Designing a minibinder against a SAV-6107-like HEPN domain protein

The target is a SAV-6107-like HEPN domain-containing protein from Micrococcales, possibly just one domain of it. Its binding site combines a proline- and arginine-containing loop with neighbouring helices.

Target sequence: MTAAHLRRPPISVAVLDLLGRSHATLESACRSTDASERFRDAHLGALRAAAALVAARTTPSPRSRPRSVWQVLPVVAPELGEWAAFFAACSRQRSVMDRGGHISVRQADDLLRQAEMFLEIVQDQLGVPQTIALPQSITPVRSRVAGA

Starting binder, 67 residues: MRYKDLSKKEKEKVFKRYAKERIKKHGMTPEEFKKLVEDGDKDYFEYPIEYLYSEGNPKKIKKILKE

Computed backbone of the complex, before any changes:
Amino acid sequence: MTAAHLRRPPISVAVLDLLGRSHATLESACRSTDASERFRDAHLGALRAAAALVAARTTPSPRSRPRSVWQVLPVVAPELGEWAAFFAACSRQRSVMDRGGHISVRQADDLLRQAEMFLEIVQDQLGVPQTIALPQSITPVRSRVAGA
Amino acid sequence: MRYKDLSKKEKEKVFKRYAKERIKKHGMTPEEFKKLVEDGDKDYFEYPIEYLYSEGNPKKIKKILKE
């Protein structure tokens, strides 16, 4: 019994690039000392992982109406539909944050852990080994509102 | 010429053209497209832009940047 008899679709350079950029963005989130930066980078890392899976399973077409990655993900990977709904909600929260809302340290840390799990799931579905581990511990967020 | 290798200012110009073409082709309002970007983040569209403009129509980006 060997894996040599399993025929997997070739992984394109674009897919590998998106996975690598997802990993790099999540590393940046791990090292961030600002909750808003951590939240933003964690969400972007997850978004790039989703884009990699979409890129591996679909081809963009000028005939297709544009959709968000979170609308496309459940189509190409129905088993990830709850993940898509979760990150879509995070996109809306990110938009509020960009307009002056705030994000708690707990929310940023939780999103980062979910994004790390999601990247691992995507890599597993694509058959891409996870050869570089993300940091085991994340840098504590430096409190800007220490007076609270 | 690859979209991903463009400067931030160049990417904005190309993205604005991409948005204009999608809005017109699909009968969208600018408000509908803006909401779509907010829900899925602008950075997601890097891949379809790269595919449609860099891979599928390699002279398109150069033309846009000359305008």

All structures and outcomes here are model predictions, not experimental measurements.

At the start, the binder's first three helices gather around the target loop from Thr59 to Ser68, while its third helix also reaches target Arg21, Leu47 and Ala55. Each step makes swaps in the running best and is compared with it.

1. What do D39E and Y51F do? Binder Asp39 makes a backbone hydrogen bond with target Ser91, and binder Tyr51 rests on target Thr59 and Pro60. Result: Computed binding is about level, so neither swap is kept. Glu39 adds hydrogen bonds to target Ser68 and Gln71 without evident benefit. Phe51 keeps the same partners, suggesting the hydroxyl is dispensable.

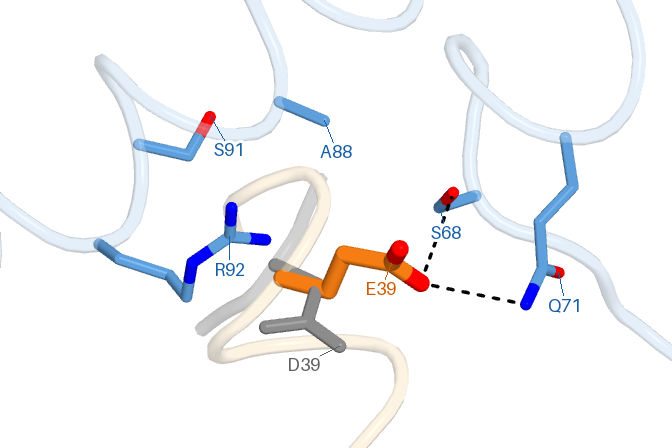
D39E near target Ser68, Gln71 and Ser91, with the old side chain gray, the new one orange and target residues blue. Only one of the repeated predictions is pictured each time, with dashes for its possible hydrogen bonds; a bond that most other predictions lack is treated as absent in the text.

2. How about M28D with Y44M? Met28, in a binder loop, lies against target Arg65 and Pro66; Tyr44, in helix 3, touches target Ala51 and Val69. Result: The variant roughly ties in silico and is set aside. Met44 meets target Val69 and Val72. Asp28 forms a salt bridge with Arg65 while binder Glu32 loses its own, so one charge pair may simply replace another.

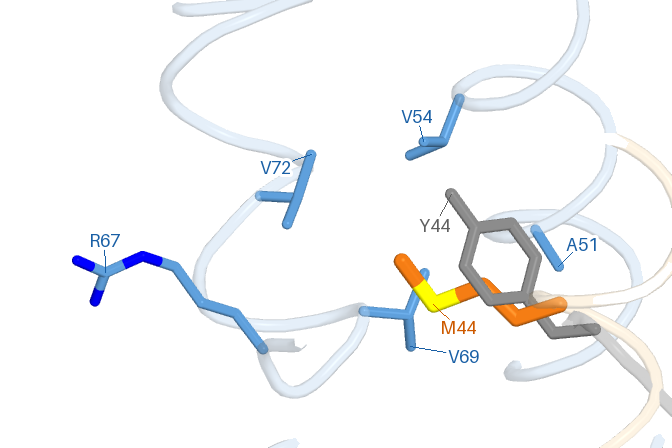
Y44M near target Ala51, Val69 and Val72, with the old binder overlaid on the new pose.

3. What follows from H26W and G40Y? Binder His26 lines the target loop from Pro62 to Pro66, hydrogen-bonding to its backbone. Binder Gly40 only grazes target Leu47 and Ser68 to Trp70. Result: The pair underperforms severely in silico, with no reliable placement on the target. Tryptophan may disrupt the histidine's bonds, or tyrosine may not fit where glycine sits.

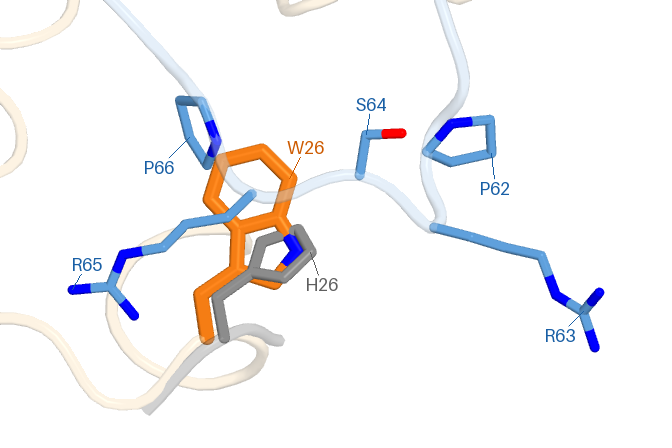
H26W overlaid on the earlier pose, beside target Pro62 to Pro66.

4. What if M28Q accompanies E46Q? Binder Met28 covers target Arg65 and Pro66, and Glu46, in helix 3, forms a salt bridge with target Arg21. Result: Computed binding goes down sharply, and the complex becomes uncertain. Since position 28 accepts aspartate in step 2, the missing charge at 46 is a plausible cause, though it is not tested alone.

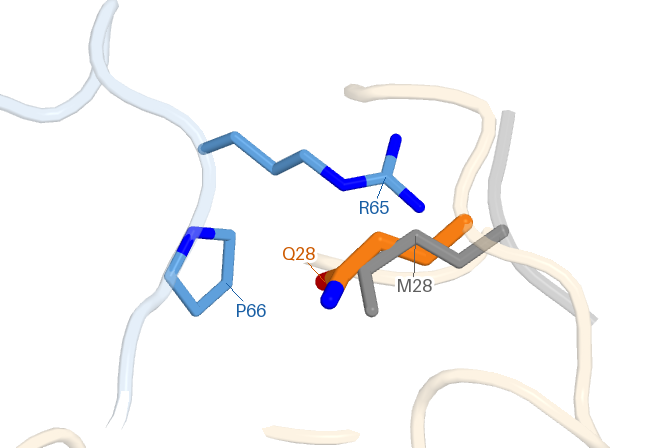
M28Q overlaid on the earlier pose, beside target Arg65 and Pro66.

5. Where do E38D and D41N lead? Glu38, in binder helix 2, brushes target Ser91, and Asp41, in helix 3, leans on target Leu47. Result: The variant outperforms in silico and becomes the running best. Asn41 sits against target Ser68 and hydrogen-bonds to the Val69 backbone, Asp38 skims Arg94 and Ser95, and binder Phe45 gains contact with Pro66. A neutral amide may suit this partly nonpolar spot better than an acid, but the swaps share the credit.

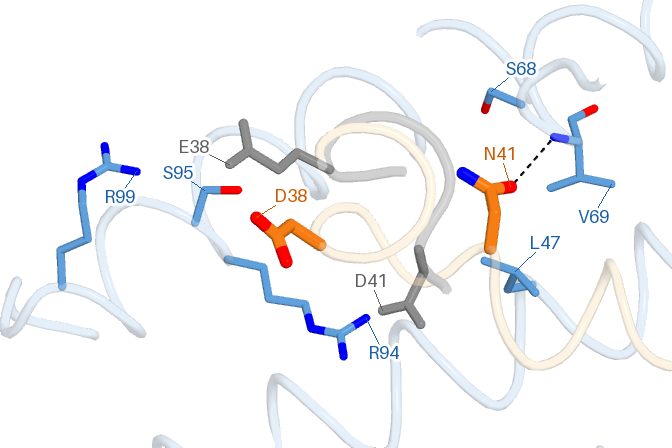
D41N and E38D with target Leu47, Ser68, Val69 and Arg94.

6. How do Y18F and K66E fare? Neither binder Tyr18, in helix 1, nor Lys66, in helix 4, touches the target consistently. Result: Predicted binding hardly moves, and the running best stands. Both replacements also lack steady contacts, which probably explains the tie, although binder Lys25 slips off target Pro62.

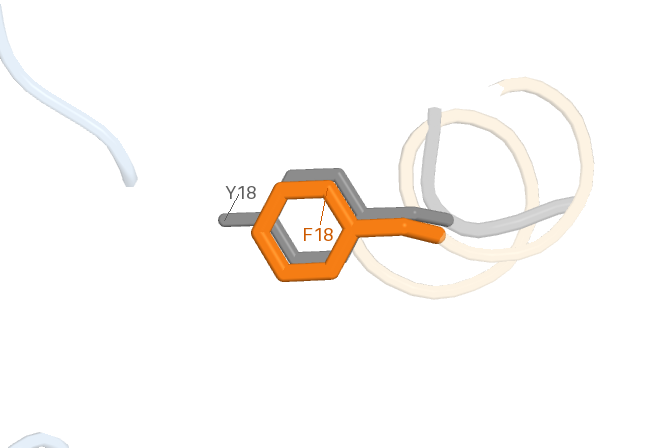
Y18F, with no target residue close enough to draw.

7. What comes of K59E and K63E? Both lysines belong to binder helix 4 and have no lasting target contact. Result: Computed binding again holds steady, and neither swap is carried forward. The glutamates make no stable contact either, so these charge reversals seem too remote to matter.

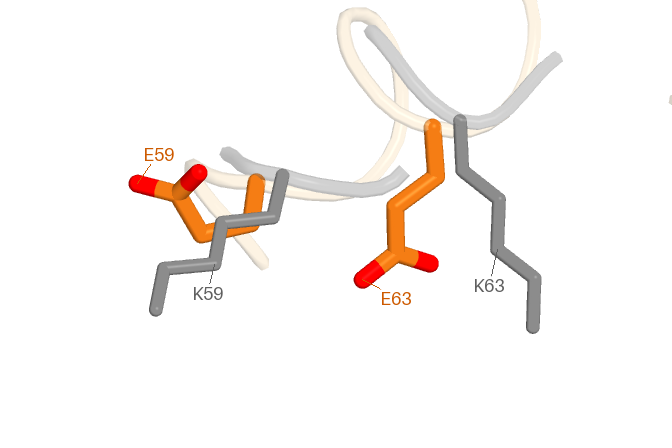
K59E and K63E, with no target residue close enough to draw.

8. What about D38A and N41V? Binder Asp38 lightly touches target Arg94 and Ser95, while Asn41 contacts Ser68 and bonds to the Val69 backbone. Result: The swaps are predicted to diminish binding and are dropped. Ala38 makes a backbone hydrogen bond with Arg94, but Val41 moves to target Leu44 and Leu47, and binder Leu52 leaves Pro60 and Ser61. Valine's side chain cannot hydrogen-bond, which may loosen the hold on the loop.

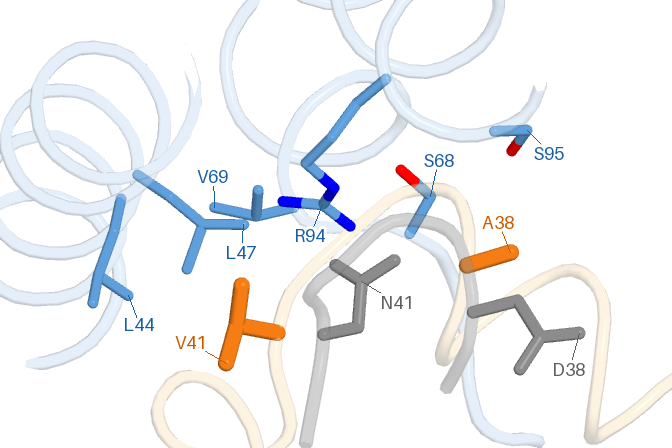
N41V and D38A with target Leu44, Leu47, Val69 and Arg94.

9. What happens with D39W and Y47H? Binder Asp39 adjoins target Ser91. Binder Tyr47 lies against target Ala14, Ala55 and Pro60, hydrogen-bonding to the backbone of Ala55 and Thr58. Result: The design underperforms badly in silico, yielding no trustworthy complex. Tryptophan may crowd position 39, or histidine may cover too little of the nonpolar patch.

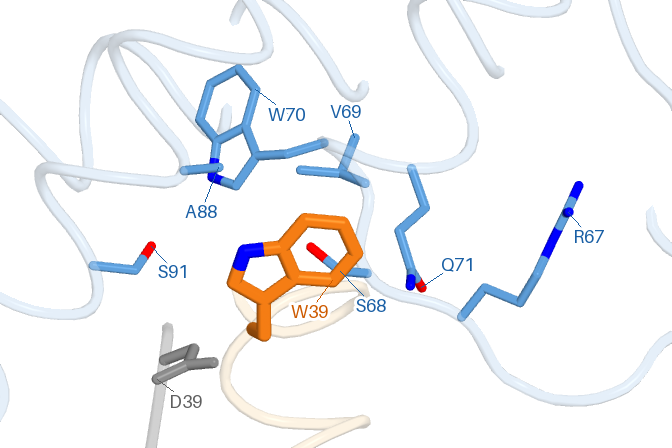
D39W overlaid on the earlier pose, near target Ser68, Gln71 and Ser91.

10. How does D39I work out alongside Y44F? Binder Asp39 sits by target Ser91, and Tyr44 contacts target Ala51, Val54 and Val69. Result: Predicted binding falls steeply, with no dependable pose. Methionine is tolerated at 44 without a hydroxyl, so suspicion leans toward the branched, nonpolar Ile39, though Phe44 is not cleared.

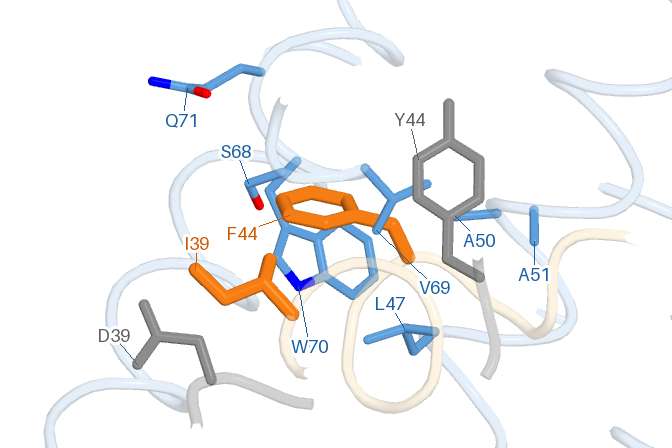
Y44F and D39I overlaid on the earlier pose, near target Ala51, Ser68 and Val69.

11. What is the effect of F33I and L36N? In binder helix 2, Phe33 presses on target Pro66, and Leu36 spans Pro66 to Ser68. Result: Computed binding goes far down, and the binder's position is unresolved. Losing a ring and making the leucine polar probably erodes the nonpolar cradle around Pro66.

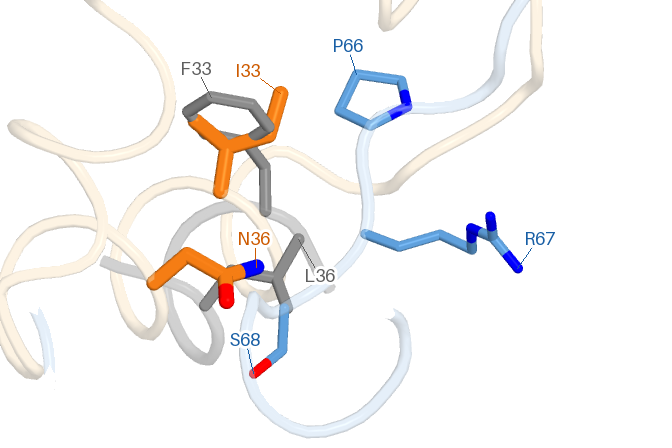
L36N and F33I with target Pro66, Arg67 and Ser68.

12. What do P48A and K59E bring? Pro48, within binder helix 3, touches target Pro60, while binder Lys59 has no steady partner. Result: The pair is predicted to boost binding greatly, giving a new running best. Ala48 still meets Pro60, and binder Asp43 now forms a salt bridge with target Arg21 and rests against Arg48. K59E is part of a tie in step 7, so P48A is the likelier cause, perhaps because removing a proline lets the helix settle.

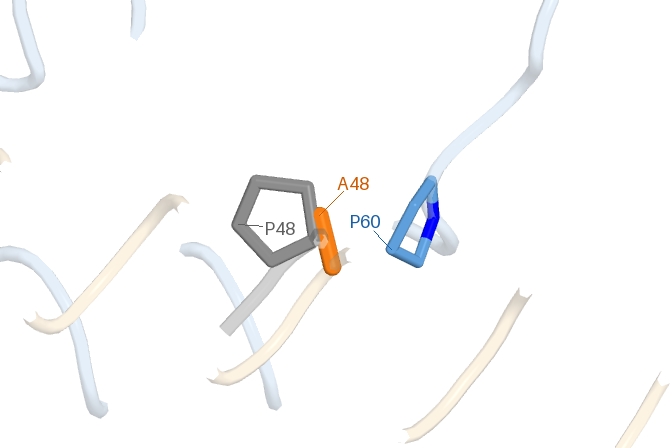
P48A beside target Pro60.

13. What if L36I joins D43Q? Binder Leu36 lies along target Pro66 to Ser68, and Asp43 makes salt bridges with target Arg21 and Arg48. Result: The variant underperforms heavily in silico and cannot be placed with confidence. Glutamine lacks the charge to pair with those arginines, and isoleucine's different branching may also fit poorly.

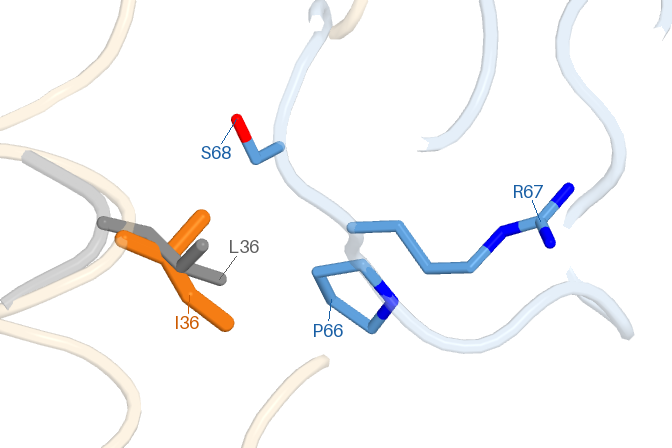
L36I overlaid on the earlier pose, beside target Pro66 to Ser68.

14. Where do G40P and N41L take the design? Gly40, in a binder loop, just reaches target Leu44, Leu47 and Arg94; Asn41 holds Ser68 and the Val69 backbone. Result: Computed binding drops a long way, leaving no credible pose. Proline may distort the turn, while leucine, like valine, offers no side-chain hydrogen bond.

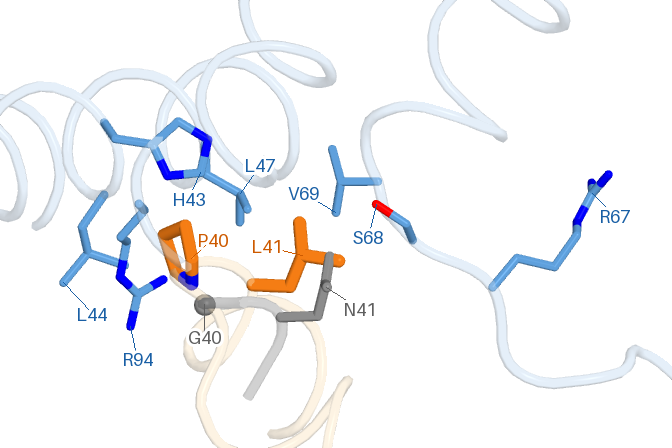
N41L and G40P overlaid on the earlier pose, near target Leu47, Ser68 and Val69.

15. How do D43A and Y44A turn out? Binder Asp43 pairs with target Arg21 and Arg48, and Tyr44 covers target Ala51, Val54 and Val69. Result: They are predicted to diminish binding drastically, and no convincing complex emerges. Giving up both the charge and the nonpolar contact probably leaves helix 3 poorly anchored.

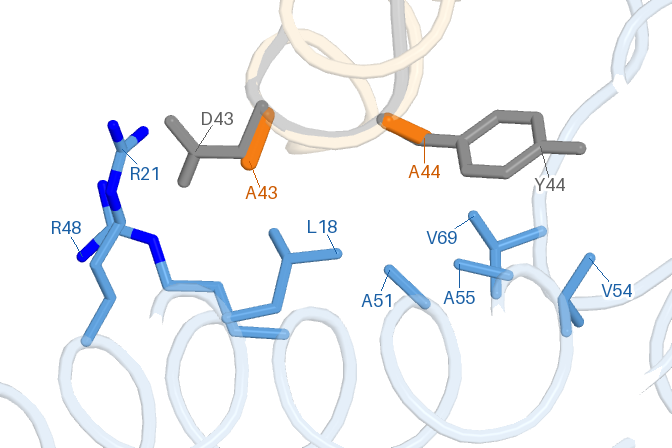
Y44A and D43A overlaid on the earlier pose, near target Arg21, Arg48 and Val69.

16. What about N41D with D43E? Binder Asn41 engages target Ser68 and Val69, and Asp43 engages target Arg21 and Arg48. Result: Computed binding goes down markedly. Both replacements keep those partners, but binder Glu46 loses its salt bridge to Arg21, and Tyr47 its hydrogen bond to Ala55. The longer Glu43 may displace the helix, or the restored charge at 41 may be costly.

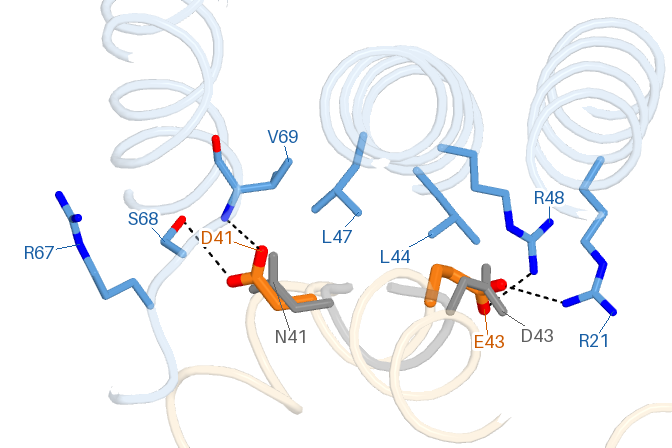
D43E and N41D with target Arg21, Arg48, Ser68 and Val69.

17. What follows from Y44H and Y47W? Binder Tyr44 touches target Ala51, Val54 and Val69. Binder Tyr47 touches target Ala14, Ala55 and Pro60 and bonds to the Ala55 backbone. Result: This design outperforms in silico and takes over as the running best. His44 retains only Val69, while Trp47 spreads across Val54, Ala55 and Thr58 to Pro60. The larger ring plausibly fills this patch better, with the smaller histidine making room, but neither swap is isolated.

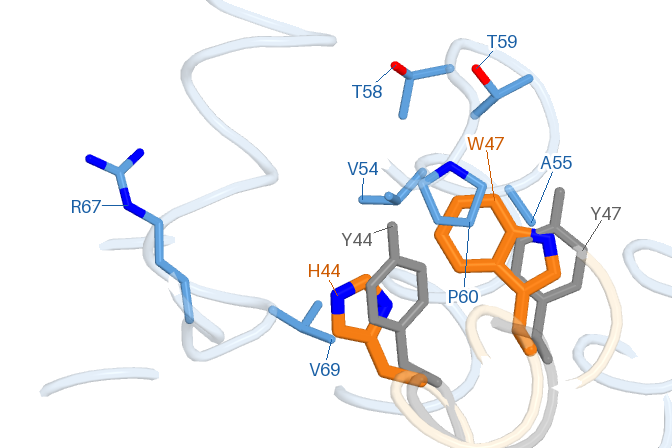
Y47W and Y44H with target Val54, Ala55, Pro60 and Val69.

18. What comes of F33W and D43Q? Binder Phe33 rests on target Pro66; Asp43 touches target Leu18 and pairs with Arg21 and Arg48. Result: Predicted binding plunges, and the pose is no longer reliable. The same happens when D43Q appears in step 13, which points to the lost charge, though Trp33 could also be too bulky.

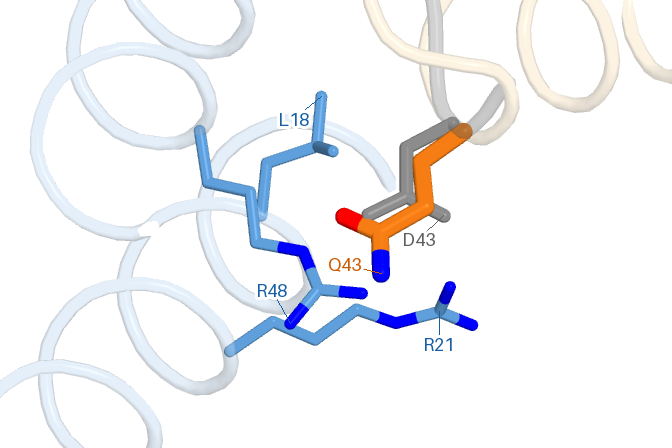
D43Q overlaid on the earlier pose, near target Leu18, Arg21 and Arg48.

19. How do R22W and W47L fare? Arg22, in binder helix 1, bonds to the target's Pro62 backbone and lies against Pro62 and Pro66. Binder Trp47 covers target Val54, Ala55 and Thr58 to Pro60. Result: The variant underperforms by a wide margin in silico, with its placement in doubt. Trp22 may lose the backbone bond, and Leu47 probably covers too little surface.

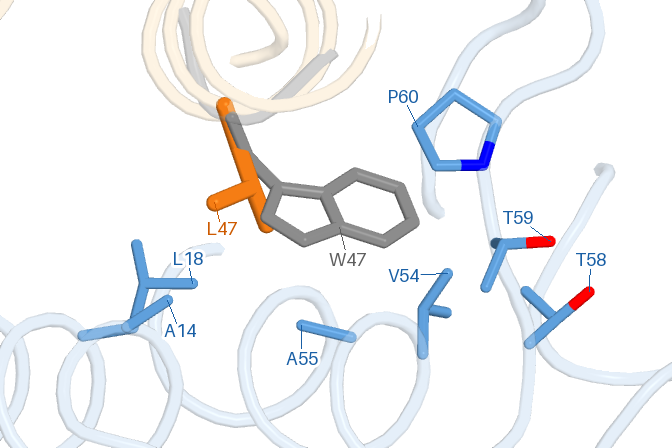
W47L overlaid on the earlier pose, near target Val54, Ala55 and Pro60.

The overall best is the design from step 17, carrying E38D, D41N, Y44H, Y47W, P48A and K59E. It far outperforms the start in silico, and its interface is confidently predicted.

Final sequence: MRYKDLSKKEKEKVFKRYAKERIKKHGMTPEEFKKLVDDGNKDHFEWAIEYLYSEGNPEKIKKILKE

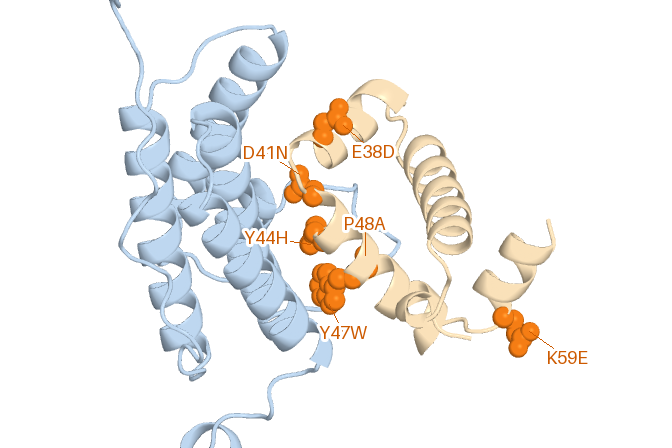
The final complex, with the target pale blue, the binder pale orange and side chains that differ from the start as orange spheres.

What does this target want from a binder? Because the swaps come in pairs, preferences at single positions remain inferences. Along the target's Pro62 to Val69 stretch, the predictions favor hydrogen bonds from binder Arg22, His26 and Asn41, with Phe33, Leu36 and Phe45 supplying nonpolar contact around Pro66. Facing target Arg21 and Arg48, they favor a short acid, Asp43, and keeping Glu46 nearby. Over target Val54 to Pro60, they favor a large aromatic at binder position 47, best as Trp47 alongside His44, with alanine in place of proline at 48.

The predictions discourage removing those acids, shrinking position 47, replacing Gly40, or putting nonpolar side chains at 39 or 41. The charge reversals tried on binder helix 4 appear to matter little.